# Substitutions in a minibinder against a MerR-type helix-turn-helix protein

The target was an HTH MerR-type domain-containing protein from Actinomycetes, and the sequence used may represent just one domain of it.

Target sequence: MIPDPRDTAAADAADKFDDEHYPAYTMGRAAEMLGTTPGFLRSLDEAKLIEPQRSAGGHRRYSRYQLRIAARVRELVDQGTGLDAACRIVSLEDQLHEAQQLNADLRRSD

The binder was a 77-residue minibinder, with this starting sequence: SKKEKLLKRLKKLITMAGEMYRTMIRRQEEAEAAKKKGKGKEKEAEEDAEDEKEAFEEHLPDFVAAISWNIKLLLSQ

The site took in an alanine-rich helical stretch of the target from D7 to D18, a loop from Y22 to T26, the helical residues R29 and E32, and a patch of strand and loop from S55 to R61, with R64 nearby. The binder met it with two helices.

Structures and outcomes alike were computed rather than measured, with each effect judged by comparing predicted interfaces. In each trial, a script made one substitution in the baseline, meaning the best design up to that point.

## Trial 1: R26M

Binder R26, on the first helix, formed a salt bridge with target E32 while lying near the like charge of target R29. In the prediction, replacing it with methionine seemed to hurt binding.

M26 made no consistent contact with the target. A neutral side chain removes both the attraction and the repulsion, and the result suggested that the attraction mattered more. The starting design remained the baseline.

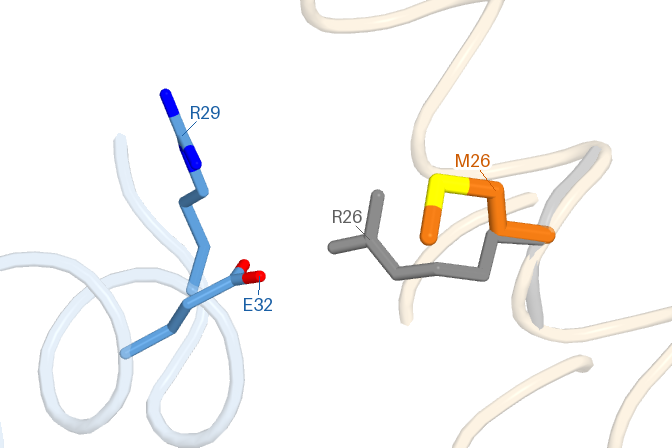
R26M beside target R29 and E32, with the old side chain in gray, the new one in orange and the target's residues in blue. Only one of the repeated predictions is pictured each time, with dashes for its possible hydrogen bonds; the text counts only contacts that most of the models share.

## Trial 2: A66F

Binder A66, on the second helix, rested against target A13 and A14. With phenylalanine in its place, the binder was predicted to be a far looser partner.

F66 touched target A14 but no longer A13. Facing alanines let helices approach closely, so there was probably too little room for an aromatic ring. The substitution was dropped.

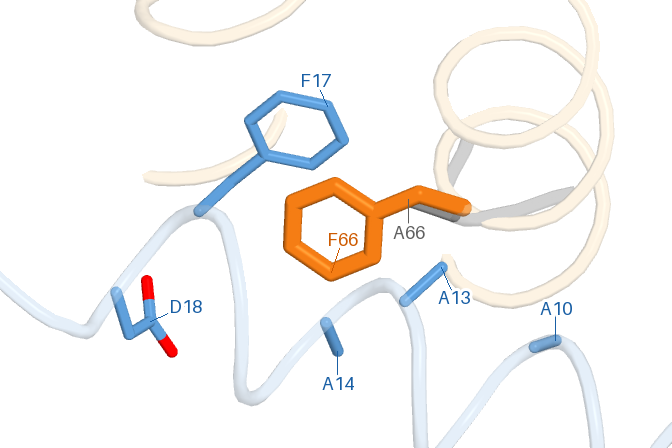
A66F with target A10, A13, A14, F17 and D18.

## Trial 3: A55L

Binder A55, on the second helix, only grazed target T26 and R61. Under A55L, the predicted affinity moved upward.

L55 packed against target A24, T26 and R61. Elsewhere, the salt bridges from binder E19 to target R29 and from binder E58 to target R61 disappeared, as did the contact of binder H59 with target A24. Leucine probably filled space that alanine had left open, burying enough nonpolar surface to outweigh those losses. A55L was carried into the baseline.

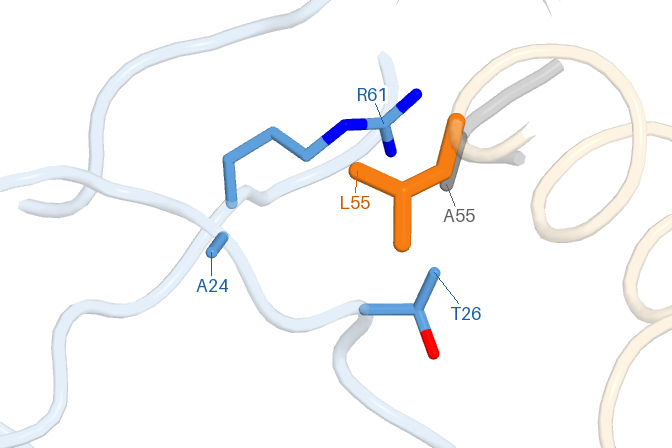
A55L with target A24, T26 and R61.

## Trial 4: R9N

Binder R9, on the first helix, lay against target A14, hydrogen-bonded to its backbone, and formed salt bridges with target D15 and D18. Placed in the baseline, R9N shifted modelled binding unfavorably.

N9 had no lasting contact with the target. Asparagine can donate hydrogen bonds, but it lacks the charge that suited these aspartates and was probably too short to reach the backbone. R9 was retained.

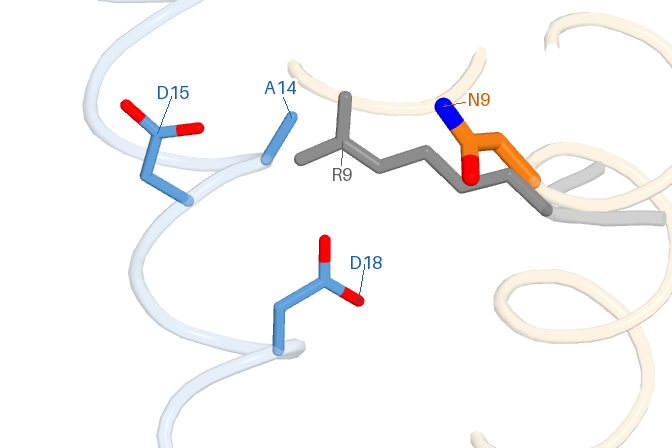
R9N with target A14, D15 and D18.

## Trial 5: F63V

Binder F63, on the second helix, packed against the ring of target F17. The change to valine appeared to weaken computed binding.

V63 still touched target F17, but binder H59 lost its contact with that residue, and binder A66 lost target A13. The salt bridge from binder E58 to target R61 returned. The smaller, beta-branched valine probably covered the ring less well and unsettled the neighboring packing. The baseline kept F63.

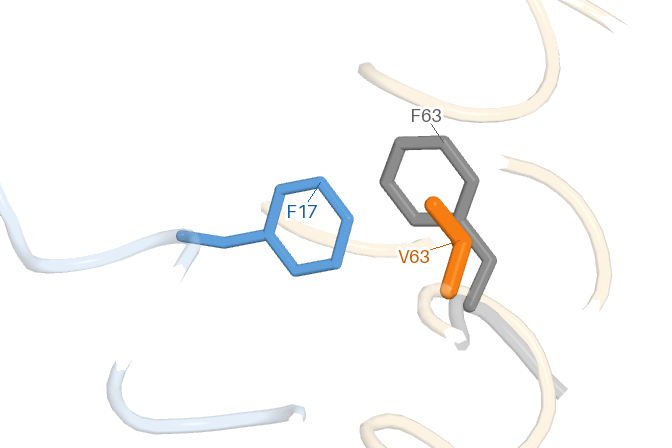
F63V with target F17.

## Trial 6: L55P

Binder L55 sat against target A24, T26 and R61. With proline substituted there, the target was expected to find the binder a much looser partner.

The variant could not be placed reliably on the target, so its contacts were unknown. Proline lacks the backbone amide hydrogen needed for helical hydrogen bonding, and it probably distorted the second helix, which supplied much of the interface. L55 stayed.

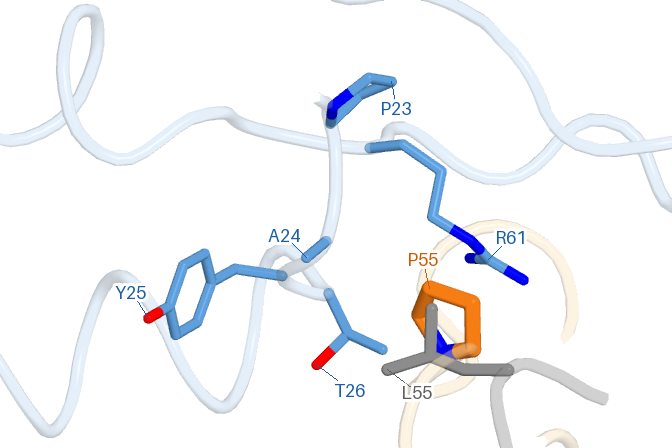
L55P laid onto the earlier design's pose, with target P23, A24, Y25, T26 and R61.

## Trial 7: H59L

Binder H59, on the second helix, touched target F17 and Y22 and made a hydrogen bond to Y22. Under H59L, the predicted affinity hardly moved.

L59 packed against target Y22 and A24, without the hydrogen bond. Binder L55 gained contact with target Y25, while binder A66 exchanged target A13 for F17. The new nonpolar packing may have roughly repaid what was lost. The substitution was not adopted.

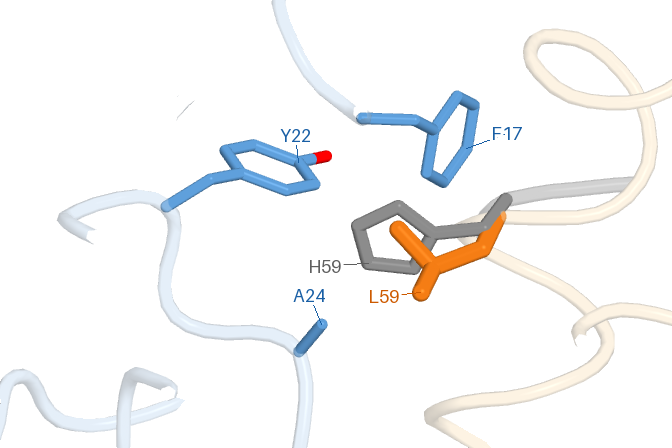
Binder H59L with target F17, Y22 and A24.

## Trial 8: K72L

Binder K72, near the end of the second helix, formed a salt bridge with target D7. Introducing K72L left computed binding about where it was.

L72 merely brushed target P3, and binder A65 lost its contact with target A10. A salt bridge at the rim of an interface competes with water and often contributes little, which may explain the tolerance. The baseline was unchanged.

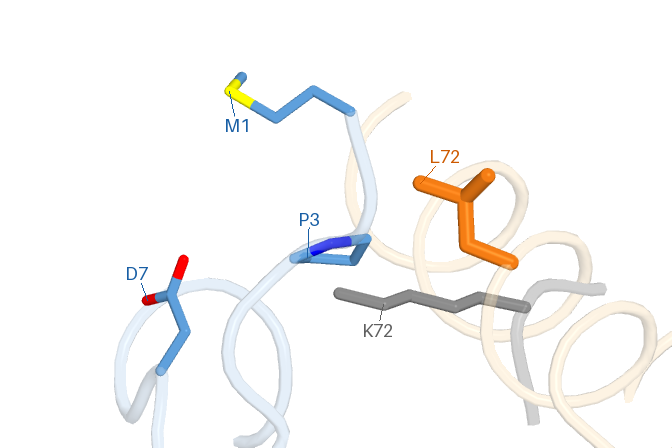
K72L with target M1, P3 and D7.

## Trial 9: L55F

Binder L55 occupied the space beside target A24, T26 and R61. In the prediction, exchanging it for phenylalanine seemed to hurt binding severely.

F55 touched the same residues, but the surrounding interface changed. Binder K12 lost its salt bridge to target D18, binder H59 lost target F17, and binder R26 no longer lay near target R29. Binder E19 and E58 regained their salt bridges, and binder A66 reached target F17. The rigid ring probably forced the binder to sit differently. Taken with alanine, this suggested a space of about leucine's size, and L55 was kept.

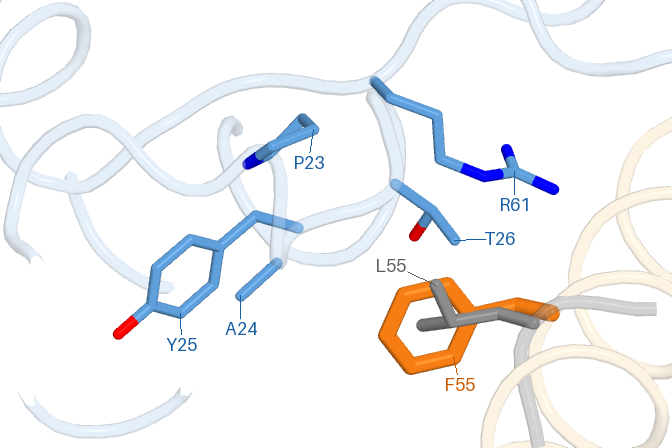
L55F with target P23, A24, Y25, T26 and R61.

## Trial 10: W69M

Binder W69, on the second helix, lay across target D7, A10 and A11. With methionine there, the binder was predicted to be an essentially unchanged partner.

M69 kept the contacts with target A10 and A11 and gave up D7. A flexible nonpolar chain was apparently enough to cover these alanines. W69 remained in the baseline.

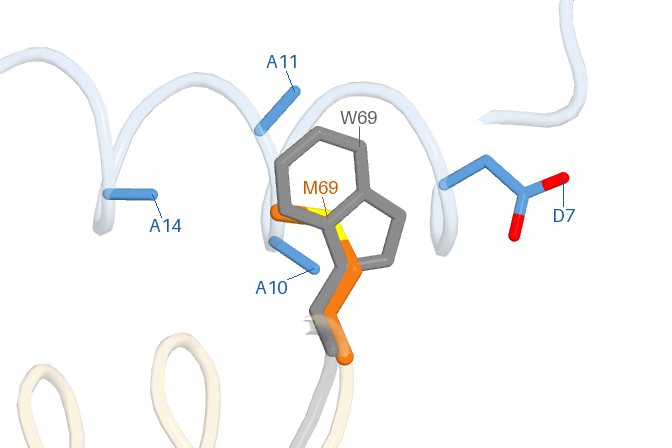
W69M with target D7, A10, A11 and A14.

## Trial 11: R26Y

Binder R26 still paired with target E32, close to target R29. Under R26Y, the modelled affinity moved downward.

Y26 made only glancing contact with target E32. As with methionine, the likely cause was the loss of the positive charge, for which neither an aromatic ring nor a hydroxyl compensated. The substitution was set aside.

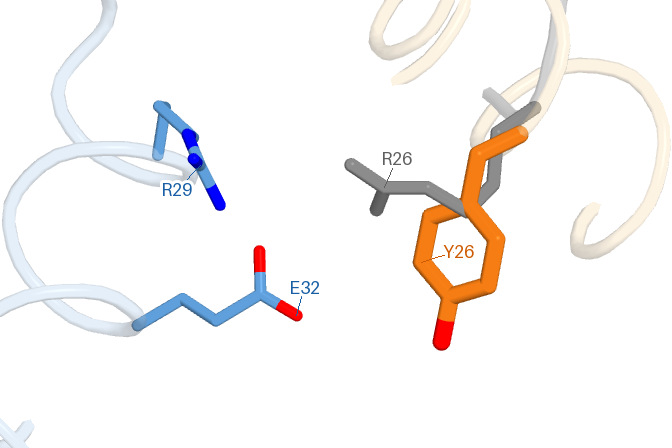
R26Y with target R29 and E32.

## Trial 12: E52Y

Binder E52, on the second helix, made a hydrogen bond to target T26. Placed in the baseline, E52Y produced a large unfavorable shift in predicted binding.

Y52 packed against target T26 and R29, but the hydrogen bond was gone. Glutamate probably suited this spot as a good acceptor with a negative charge near an arginine, and tyrosine's bulk may have added to the cost. E52 was retained.

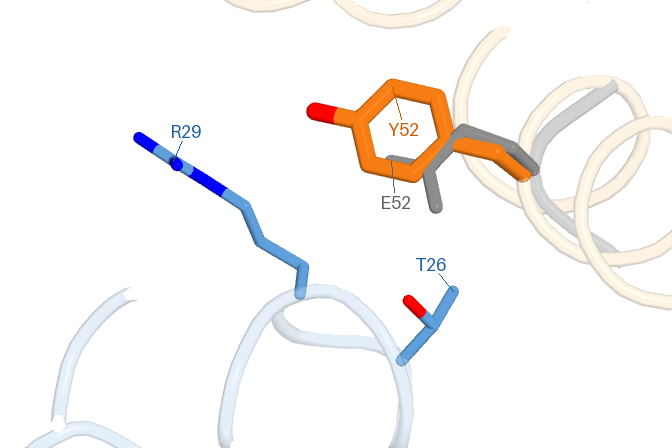
E52Y with target T26 and R29.

## Trial 13: E54I

Binder E54, on the second helix, hydrogen-bonded to target S55 and the backbone of target G57, and formed a salt bridge with target R61. Isoleucine at this position appeared to impair computed binding.

I54 only skimmed target H59 and R61. Binder E58 picked up a salt bridge to target R61, but this apparently could not replace a carboxylate positioned to make the hydrogen bonds as well. The baseline kept E54.

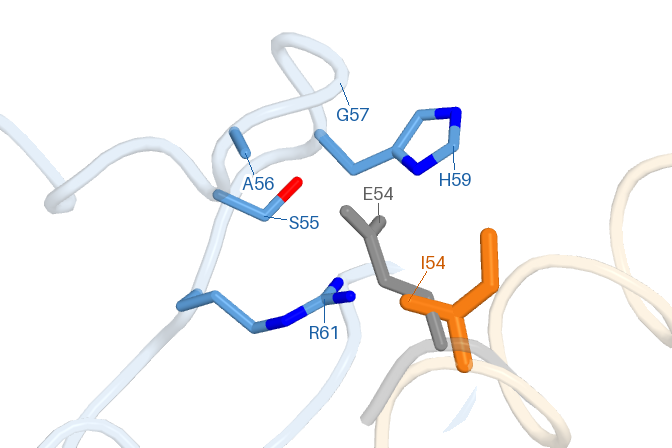
E54I with target S55, A56, G57, H59 and R61.

## Trial 14: K12R

Binder K12, on the first helix, formed a salt bridge with target D18 near the like charge of target R64. With arginine substituted, the binder was predicted to be a tighter partner.

R12 had the same salt bridge and the same positively charged neighbor, so the contacts did not explain the gain. Arginine's flat guanidinium group may have met the aspartate with better geometry. K12R joined A55L in the baseline.

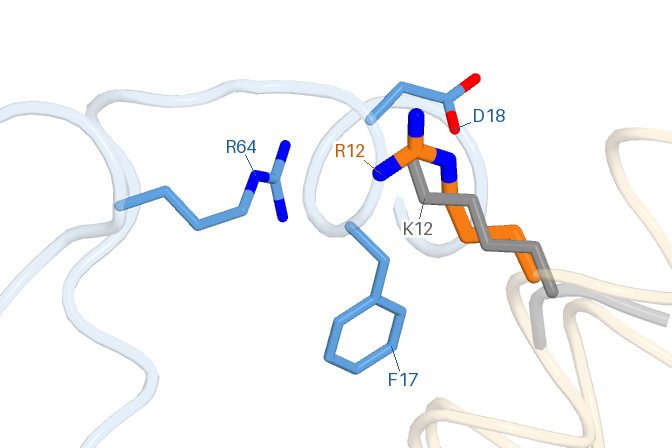
K12R with target F17, D18 and R64.

## Trial 15: F63P

Binder F63 leaned on target F17 from within the second helix. Introducing F63P shifted modelled binding sharply for the worse.

No dependable bound arrangement emerged. As at binder position 55, proline probably disrupted the helix while also removing a useful nonpolar side chain, and the two effects could not be separated. The substitution was dropped.

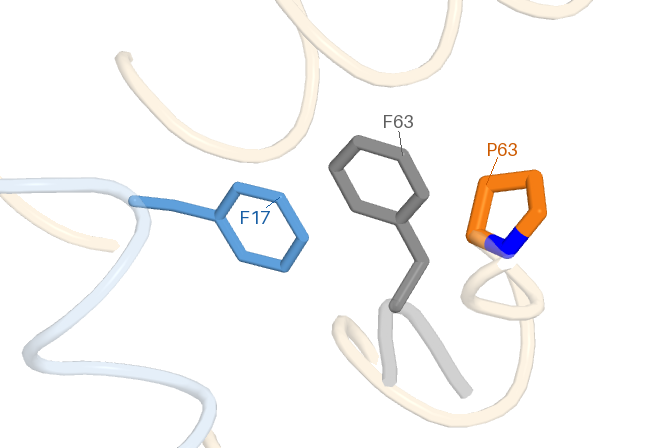
F63P laid onto the earlier design's pose, with target F17.

## Trial 16: H59N

Binder H59 lay against target F17 and Y22, with a hydrogen bond to the latter. In the prediction, replacing it with asparagine seemed to help binding.

N59 preserved both the packing and the hydrogen bond, so the contacts alone did not account for the improvement. The smaller amide may have made the same interactions with less crowding. Since leucine had roughly matched histidine without that hydrogen bond, overall fit probably mattered too. H59N was carried forward.

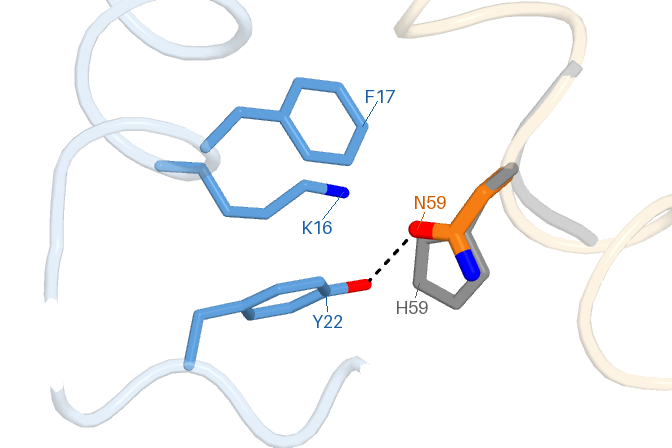
Binder H59N with target K16, F17 and Y22.

## The final design: K12R/A55L/H59N

The best design overall carried K12R/A55L/H59N. It was predicted to bind far better than the starting design, and its interface was modelled with confidence.

Final sequence: SKKEKLLKRLKRLITMAGEMYRTMIRRQEEAEAAKKKGKGKEKEAEEDAEDEKELFEENLPDFVAAISWNIKLLLSQ

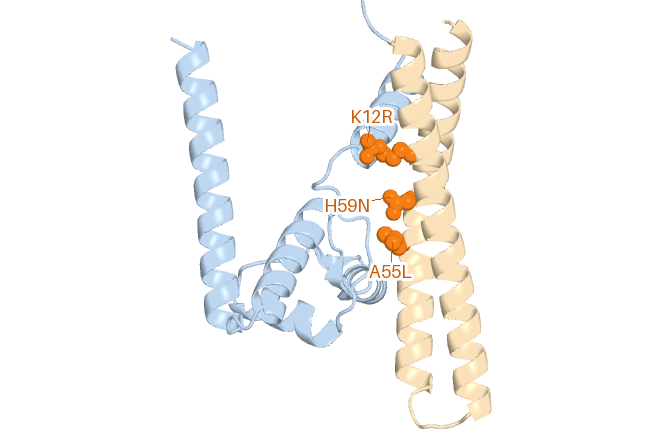
The whole final complex, with the target in pale blue, the binder in pale orange and the side chains of K12R/A55L/H59N as orange spheres.

## What this target wants from a binder

The predictions favored a nonpolar center with closely matched side-chain sizes. Binder L13, M16 and F63 gathered around target F17, with phenylalanine preferred to valine at position 63. Binder position 55 did best with leucine against target A24, T26 and R61, while position 66 favored a small alanine opposite target A13 and A14. At binder position 59, a compact, polar asparagine suited target Y22 best among the residues tried.

Around that center, the predictions favored complementary charges and hydrogen bonds. This meant arginines at binder positions 9 and 12 for the acidic patch of target D15 and D18, and another at 26 for target E32. Glutamate was preferred at binder position 52 for target T26, and at 54 for target S55, G57 and R61. Binder positions 69 and 72 each tolerated the one substitution tried, while contacting residues such as binder L13, M16, D51 and D62 went untested.

The predictions argued against proline within the second helix, aromatic bulk at binder positions 52, 55 and 66, and uncharged replacements for binder R9, R26 and E54.